Substitutions in an antibody Fv against pseudoazurin

The target was pseudoazurin from Campylobacterales: MTTKNLLALAFLAACSLAFAKDYEIKMLNKGAEGPMVFEPAFVHIQPGDTITFVATDPTHNARSVVIPAGAEKFQTPQTMMRNKGEKFTIKPNKEGVYVYECIPHTPMGMVGIFQVGKATNAAAINDGIFKQPKAKERLNKYIQQIKK

The starting Fv, numbered sequentially along each of its heavy and light chains, was: VH: DVQLQESGPSLVKPSQTLSLTCSVTGDSITSQYWSWIRKFPGNRLEYMGYVDDDGDSFYNPSLKSRISITRDTSKNQYYLDLNSVTTEDTATYYCANYLIFYWGQGTLVTVSA VL: DIVLTQSPATLSVTPGNSVSLSCRASQSVDGYLHWYQQKSHESPRLLIKYADMLESGIPSRFSGSGSGTDFTLSINSVETEDFGMYFCQQSKLFPTTFGGGTKLEIK

Structure prediction before any mutation:
Amino acid sequence: MTTKNLLALAFLAACSLAFAKDYEIKMLNKGAEGPMVFEPAFVHIQPGDTITFVATDPTHNARSVVIPAGAEKFQTPQTMMRNKGEKFTIKPNKEGVYVYECIPHTPMGMVGIFQVGKATNAAAINDGIFKQPKAKERLNKYIQQIKK
Amino acid sequence: DVQLQESGPSLVKPSQTLSLTCSVTGDSITSQYWSWIRKFPGNRLEYMGYVDDDGDSFYNPSLKSRISITRDTSKNQYYLDLNSVTTEDTATYYCANYLIFYWGQGTLVTVSA
Amino acid sequence: DIVLTQSPATLSVTPGNSVSLSCRASQSVDGYLHWYQQKSHESPRLLIKYADMLESGIPSRFSGSGSGTDFTLSINSVETEDFGMYFCQQSKLFPTTFGGGTKLEIK
Repeated sequence: MTTKNLLALAFLAACSLAFAKDYEIKMLNKGAEGPMVFEPAFVHIQPGDTITFVATDPTHNARSVVIPAGAEKFQTPQTMMRNKGEKFTIKPNKEGVYVYECIPHTPMGMVGIFQVGKATNAAAINDGIFKQPKAKERLNKYIQQIKK
Repeated sequence: DVQLQESGPSLVKPSQTLSLTCSVTGDSITSQYWSWIRKFPGNRLEYMGYVDDDGDSFYNPSLKSRISITRDTSKNQYYLDLNSVTTEDTATYYCANYLIFYWGQGTLVTVSA
Repeated sequence: DIVLTQSPATLSVTPGNSVSLSCRASQSVDGYLHWYQQKSHESPRLLIKYADMLESGIPSRFSGSGSGTDFTLSINSVETEDFGMYFCQQSKLFPTTFGGGTKLEIK
């Protein structure tokens, strides 16, 4: 999706409040940041938007670890997404910051953040969420992108 | 294909440091995490630790401060040092990737006087 | 550490018959359980990953099942090349741990 398409969707949202945007997050064995990554690892969405996890490389999952008060937990339905290109879509409507992980690859730093609207729970978001050093290191980079 | 090859001495005396090299071909050592595993006489396997893509190392608590895992990115190699060995450290030593889906062929190290 | 208990310790089978090997975890490992074969003087070979995913190049007579604490490796119509040691390994909790193995012998 191009920046022009993002800008056009944001402008049209003022005219059509029912129009939602989907944000794809790729699950990769190797990405720009190194092995075992979600790309993008941070995304800011609005209530009503969706997030789609894509098993660009198979044998990954995604599970919420920290969610805003009143939000629903999420986890991909299988232990591991098995097929290349397999998708799992969520609609996180509660405002706040969501931290998630790939369970078997968290030791390798496979973690991510998305923000829905305002960062209502920003004070709860810190590297203590994970015990593993690589996950802490990557999470700290993504925390810097939270919009306050 | 990724290939892993262990090298080092086959005999080490008690109280010395056991030092092994793993040579990696078919992939850059910085593209994955890399592990050491050993198999004792009697078929017990023990995970020893790993080195990550930034060169930081993490160890099985059972080995306490005796273990060091390091790497040399220019040689595409990573290393095991196990200090103060005893006869109980006699084992076949394997290098492997972090997920343990690829194994080297293993090298038997005997610790005896 | 999570303890993996494999049974039986030794299993004798006539080629052509089917067998099942058990791995039991001391606490739930969800589906993060893997199976290896190791023949004499060889390194371990991955057979099954994540409880039931057959590794590429492994014959379809091998299959895995289970979740949580109880896992099974099944071999349908055992062939003479199948004898050796079989290990399970959990990857849910660091440090990863292995079972004590099952020796599969040709009767």

All structures here were predicted, and each binding outcome came from scoring their interfaces, with nothing measured.

The first candidate carried light T96L and scored level with the starting design. Neither the threonine nor the leucine at this CDR-L3 position made a consistent contact with the target, so the extra hydrophobic surface apparently had nothing to bury itself against. The starting Fv remained the working design.

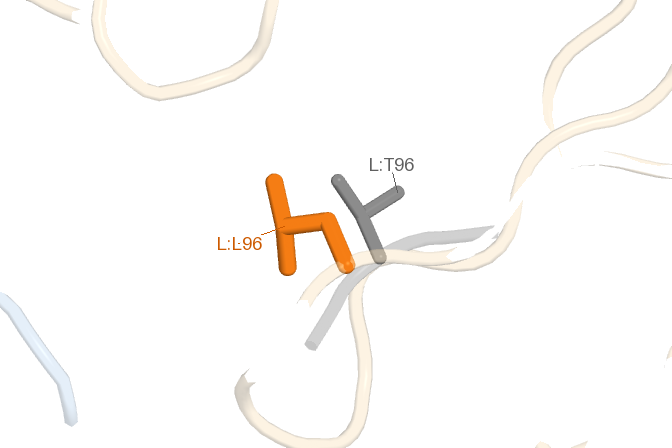
Light T96L, with the old side chain in gray and the new one in orange; target residues, blue in the close-ups, are too distant to appear here. Each close-up shows one of several predicted models, with close polar atoms joined by dashes; some don't hold up in repeat predictions, and the text doesn't count them.

Light D52A was predicted to impair binding severely. In CDR-L2, the aspartate had formed a salt bridge with target R82, and alanine has neither the charge nor the reach to do the same. The candidate could not be placed on the target with confidence, which suggested that this ion pair helped to anchor the light chain. The aspartate stayed.

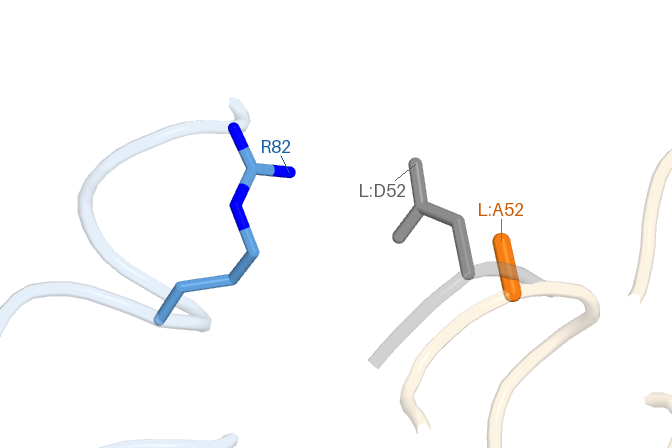
Light D52A, shown with target R82.

Light Y50S, in the same loop, scored below the working design and was dropped. The tyrosine had rested against target M80, a favorable pairing of an aromatic ring with a flexible, sulfur-containing side chain. No reliable binding mode emerged for the serine candidate, but a side chain so small and polar would probably have left that methionine uncovered.

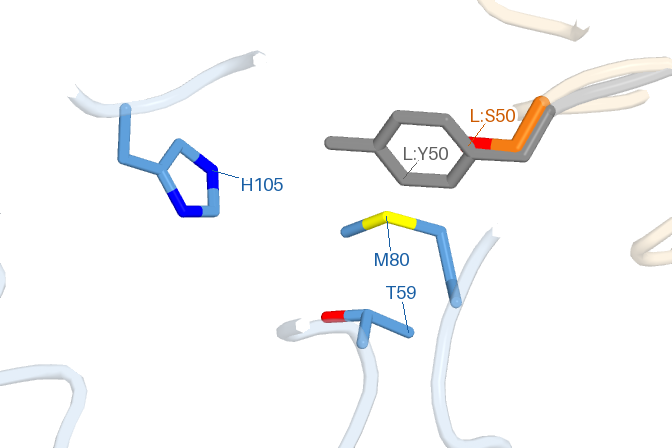
Light Y50S superimposed on the earlier design's pose, with target T59, M80 and H105.

With light Y50R, the candidate scored far below the working design, and its placement was again uncertain. Arginine is long enough to replace some of the tyrosine's bulk against target M80, yet it fared worse than serine. Size alone therefore seemed insufficient, and a charge beside this nonpolar contact may have been costly to strip of water. The tyrosine was retained.

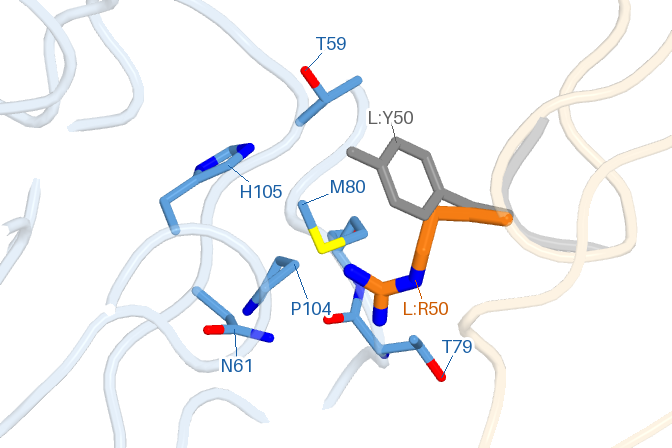
Light Y50R overlaid on the earlier design's pose, among target T59, N61, T79, M80, P104 and H105.

Light Y32S was predicted to improve binding, and this candidate became the working design. The CDR-L1 tyrosine had hydrogen-bonded to target N61 and lain against target T79, I103 and P104, whereas the serine had no persistent partner. Light Y50 also lost its contact with target M80, and light K92 came near the similarly charged target R63. On their face these were all losses, so the contacts did not explain the gain. Removing a bulky ring may have let the Fv settle differently, though that was only a conjecture.

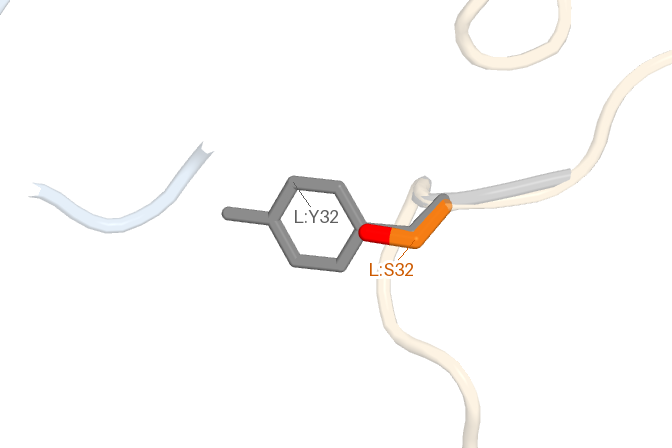
Light Y32S, with the old binder superimposed on the new pose and no target residue near enough to draw.

Heavy D53Y + heavy F58I, both in CDR-H2, left predicted binding essentially unchanged. The aspartate had touched target P35 and formed a salt bridge with target K134; the tyrosine instead lay along target G34, P35 and K134 and hydrogen-bonded to target R138. The isoleucine lost the phenylalanine's contact with target P133. Elsewhere, light Y50 regained target M80, light M53 met target T59 and light K92 was no longer close to target R63, while heavy Y33 parted from target K134. Gains and losses may have cancelled, and the pair was not carried forward.

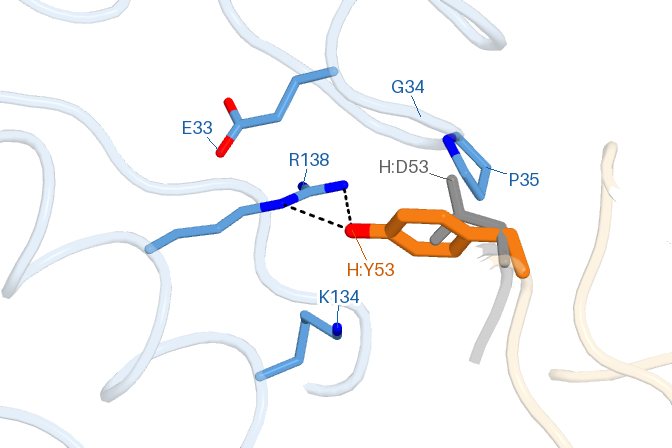
Heavy D53Y, with target E33, G34, P35, K134 and R138.

Heavy D56G scored about the same as the working design and was not kept. This CDR-H2 aspartate had sat near target E137, and glycine removed that like-charge pairing without adding a contact. The repulsion was perhaps weak, as it often is between carboxylates exposed to water, or its relief was offset by a more flexible backbone.

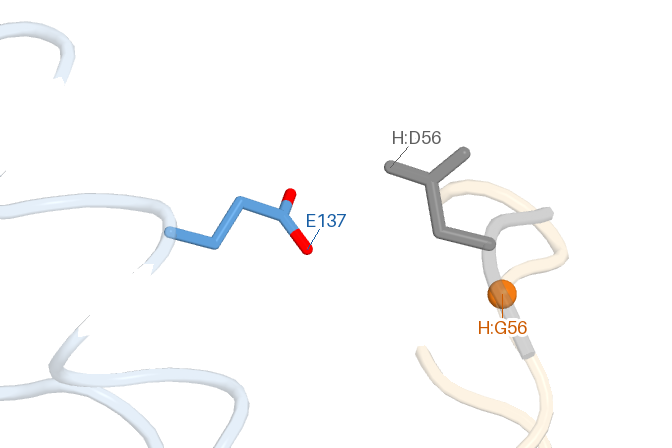
Heavy D56G, shown with target E137.

A large drop in predicted binding followed heavy Y50E. This CDR-H2 tyrosine had only grazed target P107, yet with glutamate there the complex had no dependable arrangement. So slight a contact could hardly account for the loss. The ring may have supported neighboring binder side chains, or another carboxylate may have been poorly tolerated beside an already acidic loop. The working design kept its tyrosine.

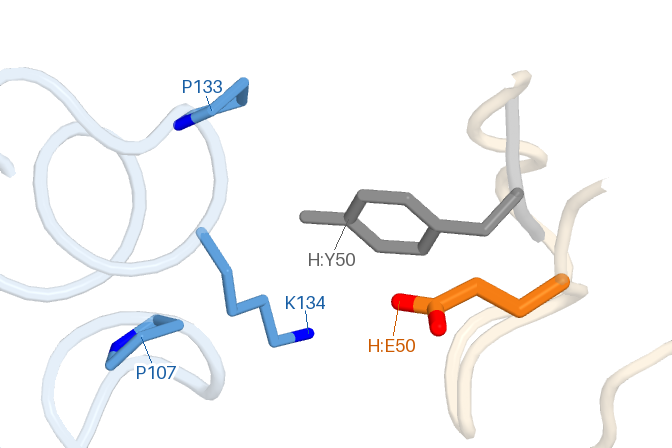
Heavy Y50E, with target P107, P133 and K134.

The candidate with heavy Y50L + light Y50P scored far below the working design and was discarded. The heavy tyrosine had skimmed target P107 and the light one had leaned on target P104, and without them the Fv could not be positioned reliably. Both rings were gone, and proline could also have distorted the CDR-L2 backbone. The loss could not be assigned to either substitution, although each position had already been sensitive when changed alone.

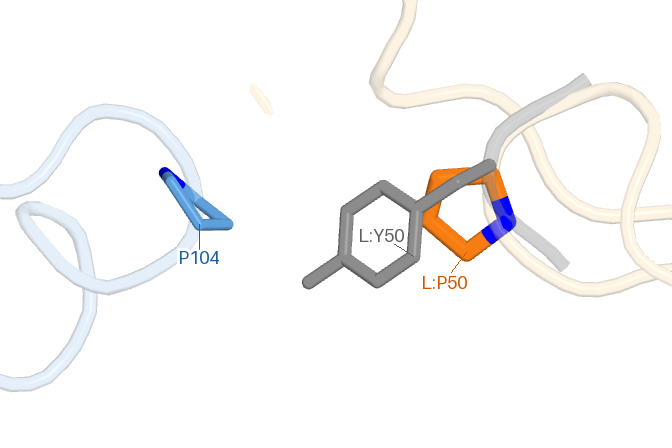
Light Y50P mapped onto the earlier design's pose, with target P104.

Heavy Y33F + light K92Y scored above the working design, and both substitutions joined light Y32S. In CDR-H1, phenylalanine preserved the tyrosine's contacts with target P35, M108 and K134, giving up only a hydrogen bond to the backbone of target M108. In CDR-L3, a lysine unfavorably close to target R63 became a neutral tyrosine that brushed target P107 and Q132. Light Y50 and light M53 also recovered their contacts with target M80 and T59, respectively. Relief of charge repulsion with the ring packing intact was a plausible explanation, but neither substitution was tested alone.

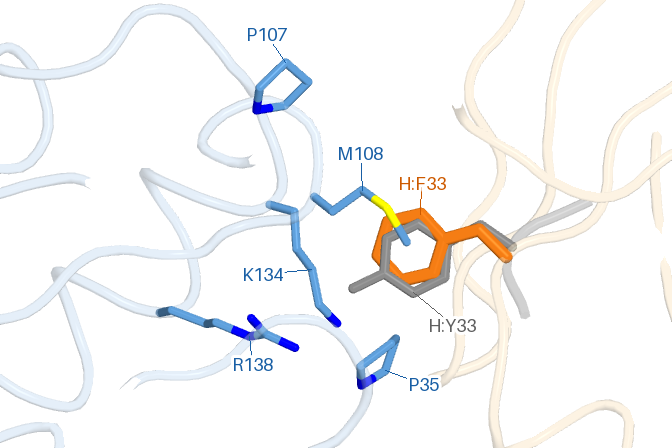
Heavy Y33F, with target P35, P107, M108, K134 and R138.

Heavy D52S + heavy D56N was predicted to impair binding. Both CDR-H2 aspartates had been near target E137, but heavy D52 had also formed a salt bridge with target K134, and neither neutral replacement held a contact. Heavy Y98 took over from heavy L99 against target P107, and light Y92 reached target I103. Since removing the charge at heavy position 56 had earlier made little difference, the lost salt bridge was the likelier cause, though this pair did not isolate it. Both aspartates remained.

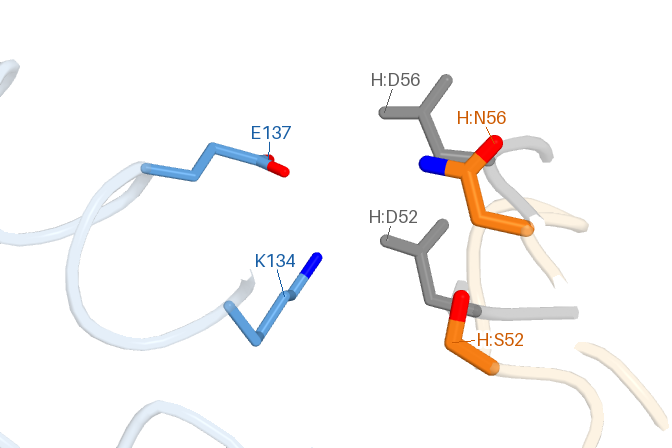
Heavy D52S + heavy D56N, with target K134 and E137.

Predicted binding improved with heavy Q32T, which was taken into the working design. The CDR-H1 glutamine had made glancing contact with target P35, and the threonine lightly touched both target P35 and M108. That small difference did not clearly explain the result. A compact, beta-branched residue may have fitted this nonpolar edge better, or steadied the loop that presented heavy F33 next door.

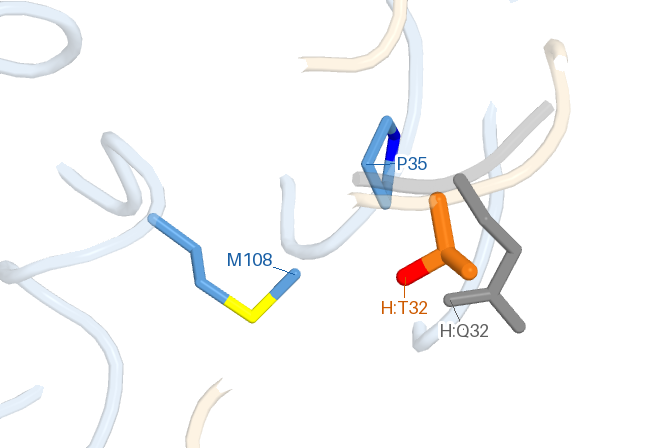
Heavy Q32T, shown with target P35 and M108.

Heavy F33L scored far below the working design and was set aside. Leucine still met target P35 and M108 but lost the phenylalanine's contact with target K134. A flat aromatic ring can lie along a lysine's aliphatic stem while covering neighboring nonpolar groups, and the smaller, branched leucine apparently could not span the same surface.

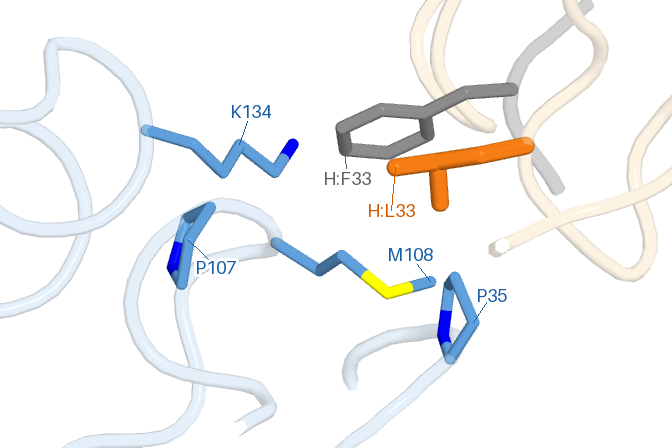
Heavy F33L, with target P35, P107, M108 and K134.

Heavy F58I + light D30V made no appreciable difference to predicted binding. This time the isoleucine maintained the phenylalanine's contact with target P133, and in CDR-L1 the valine sat against target I103 as the aspartate had. With their partners unchanged, both positions seemed fairly tolerant, unless opposing effects had cancelled. Neither substitution was adopted.

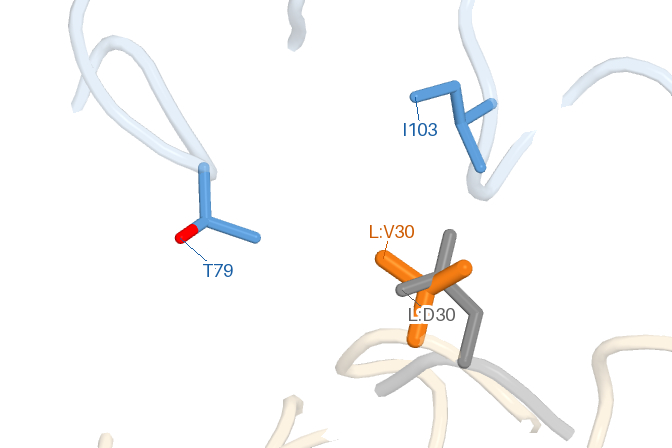
Light D30V, shown with target T79 and I103.

Heavy F33V was predicted to impair binding sharply. Where the ring had covered target P35, M108 and K134, valine reached only the methionine. Heavy D52 also stopped lying against target K134 and was no longer near target E137, while heavy Y98 replaced heavy L99 at target P107 and light Y92 picked up target I103. Together with the leucine result, this suggested that hydrophobicity was not enough and that the position needed the breadth of an aromatic ring. The phenylalanine stayed.

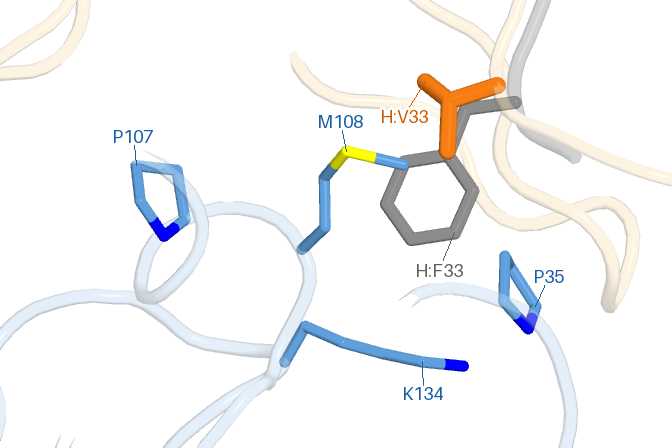
Heavy F33V, with target P35, P107, M108 and K134.

The best design overall combined heavy Q32T + heavy Y33F + light Y32S + light K92Y. It scored far above the starting Fv, and its interface was predicted with confidence.

Its sequence was: VH: DVQLQESGPSLVKPSQTLSLTCSVTGDSITSTFWSWIRKFPGNRLEYMGYVDDDGDSFYNPSLKSRISITRDTSKNQYYLDLNSVTTEDTATYYCANYLIFYWGQGTLVTVSA VL: DIVLTQSPATLSVTPGNSVSLSCRASQSVDGSLHWYQQKSHESPRLLIKYADMLESGIPSRFSGSGSGTDFTLSINSVETEDFGMYFCQQSYLFPTTFGGGTKLEIK

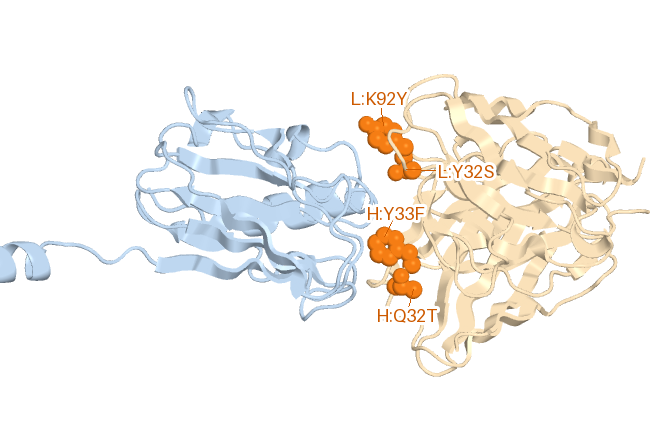
The whole final complex, with the target in pale blue, the binder in pale orange and the side chains that differ from the start as orange spheres.

On the heavy chain, the predictions favored an aromatic ring at position 33 spanning target P35, M108 and K134, with no need for the tyrosine hydroxyl. Heavy Y98 and L99, which were never varied, completed the nonpolar cover over target P107 and M108, and threonine was preferred to glutamine at heavy position 32. Heavy D52, D53 and D54 paired with target K134, an attraction that appeared to outweigh their proximity to the acidic patch at target E137, although heavy D53 could be exchanged for tyrosine in one combination.

On the light chain, the predictions favored aspartate at position 52 opposite target R82, and tyrosine at position 50, which in the final model lay against target M80 and P104 and hydrogen-bonded to target H105. They preferred a small serine to tyrosine at light position 32 and, in company with heavy F33, a neutral tyrosine to lysine at light position 92. Heavy positions 56 and 58 and light positions 30 and 96 looked permissive for the substitutions tried. The changes to avoid, by these predictions, were a smaller aliphatic residue at heavy position 33, replacing the tyrosine at position 50 of either chain, removing the charge of light D52, and neutralizing heavy D52 and D56 together.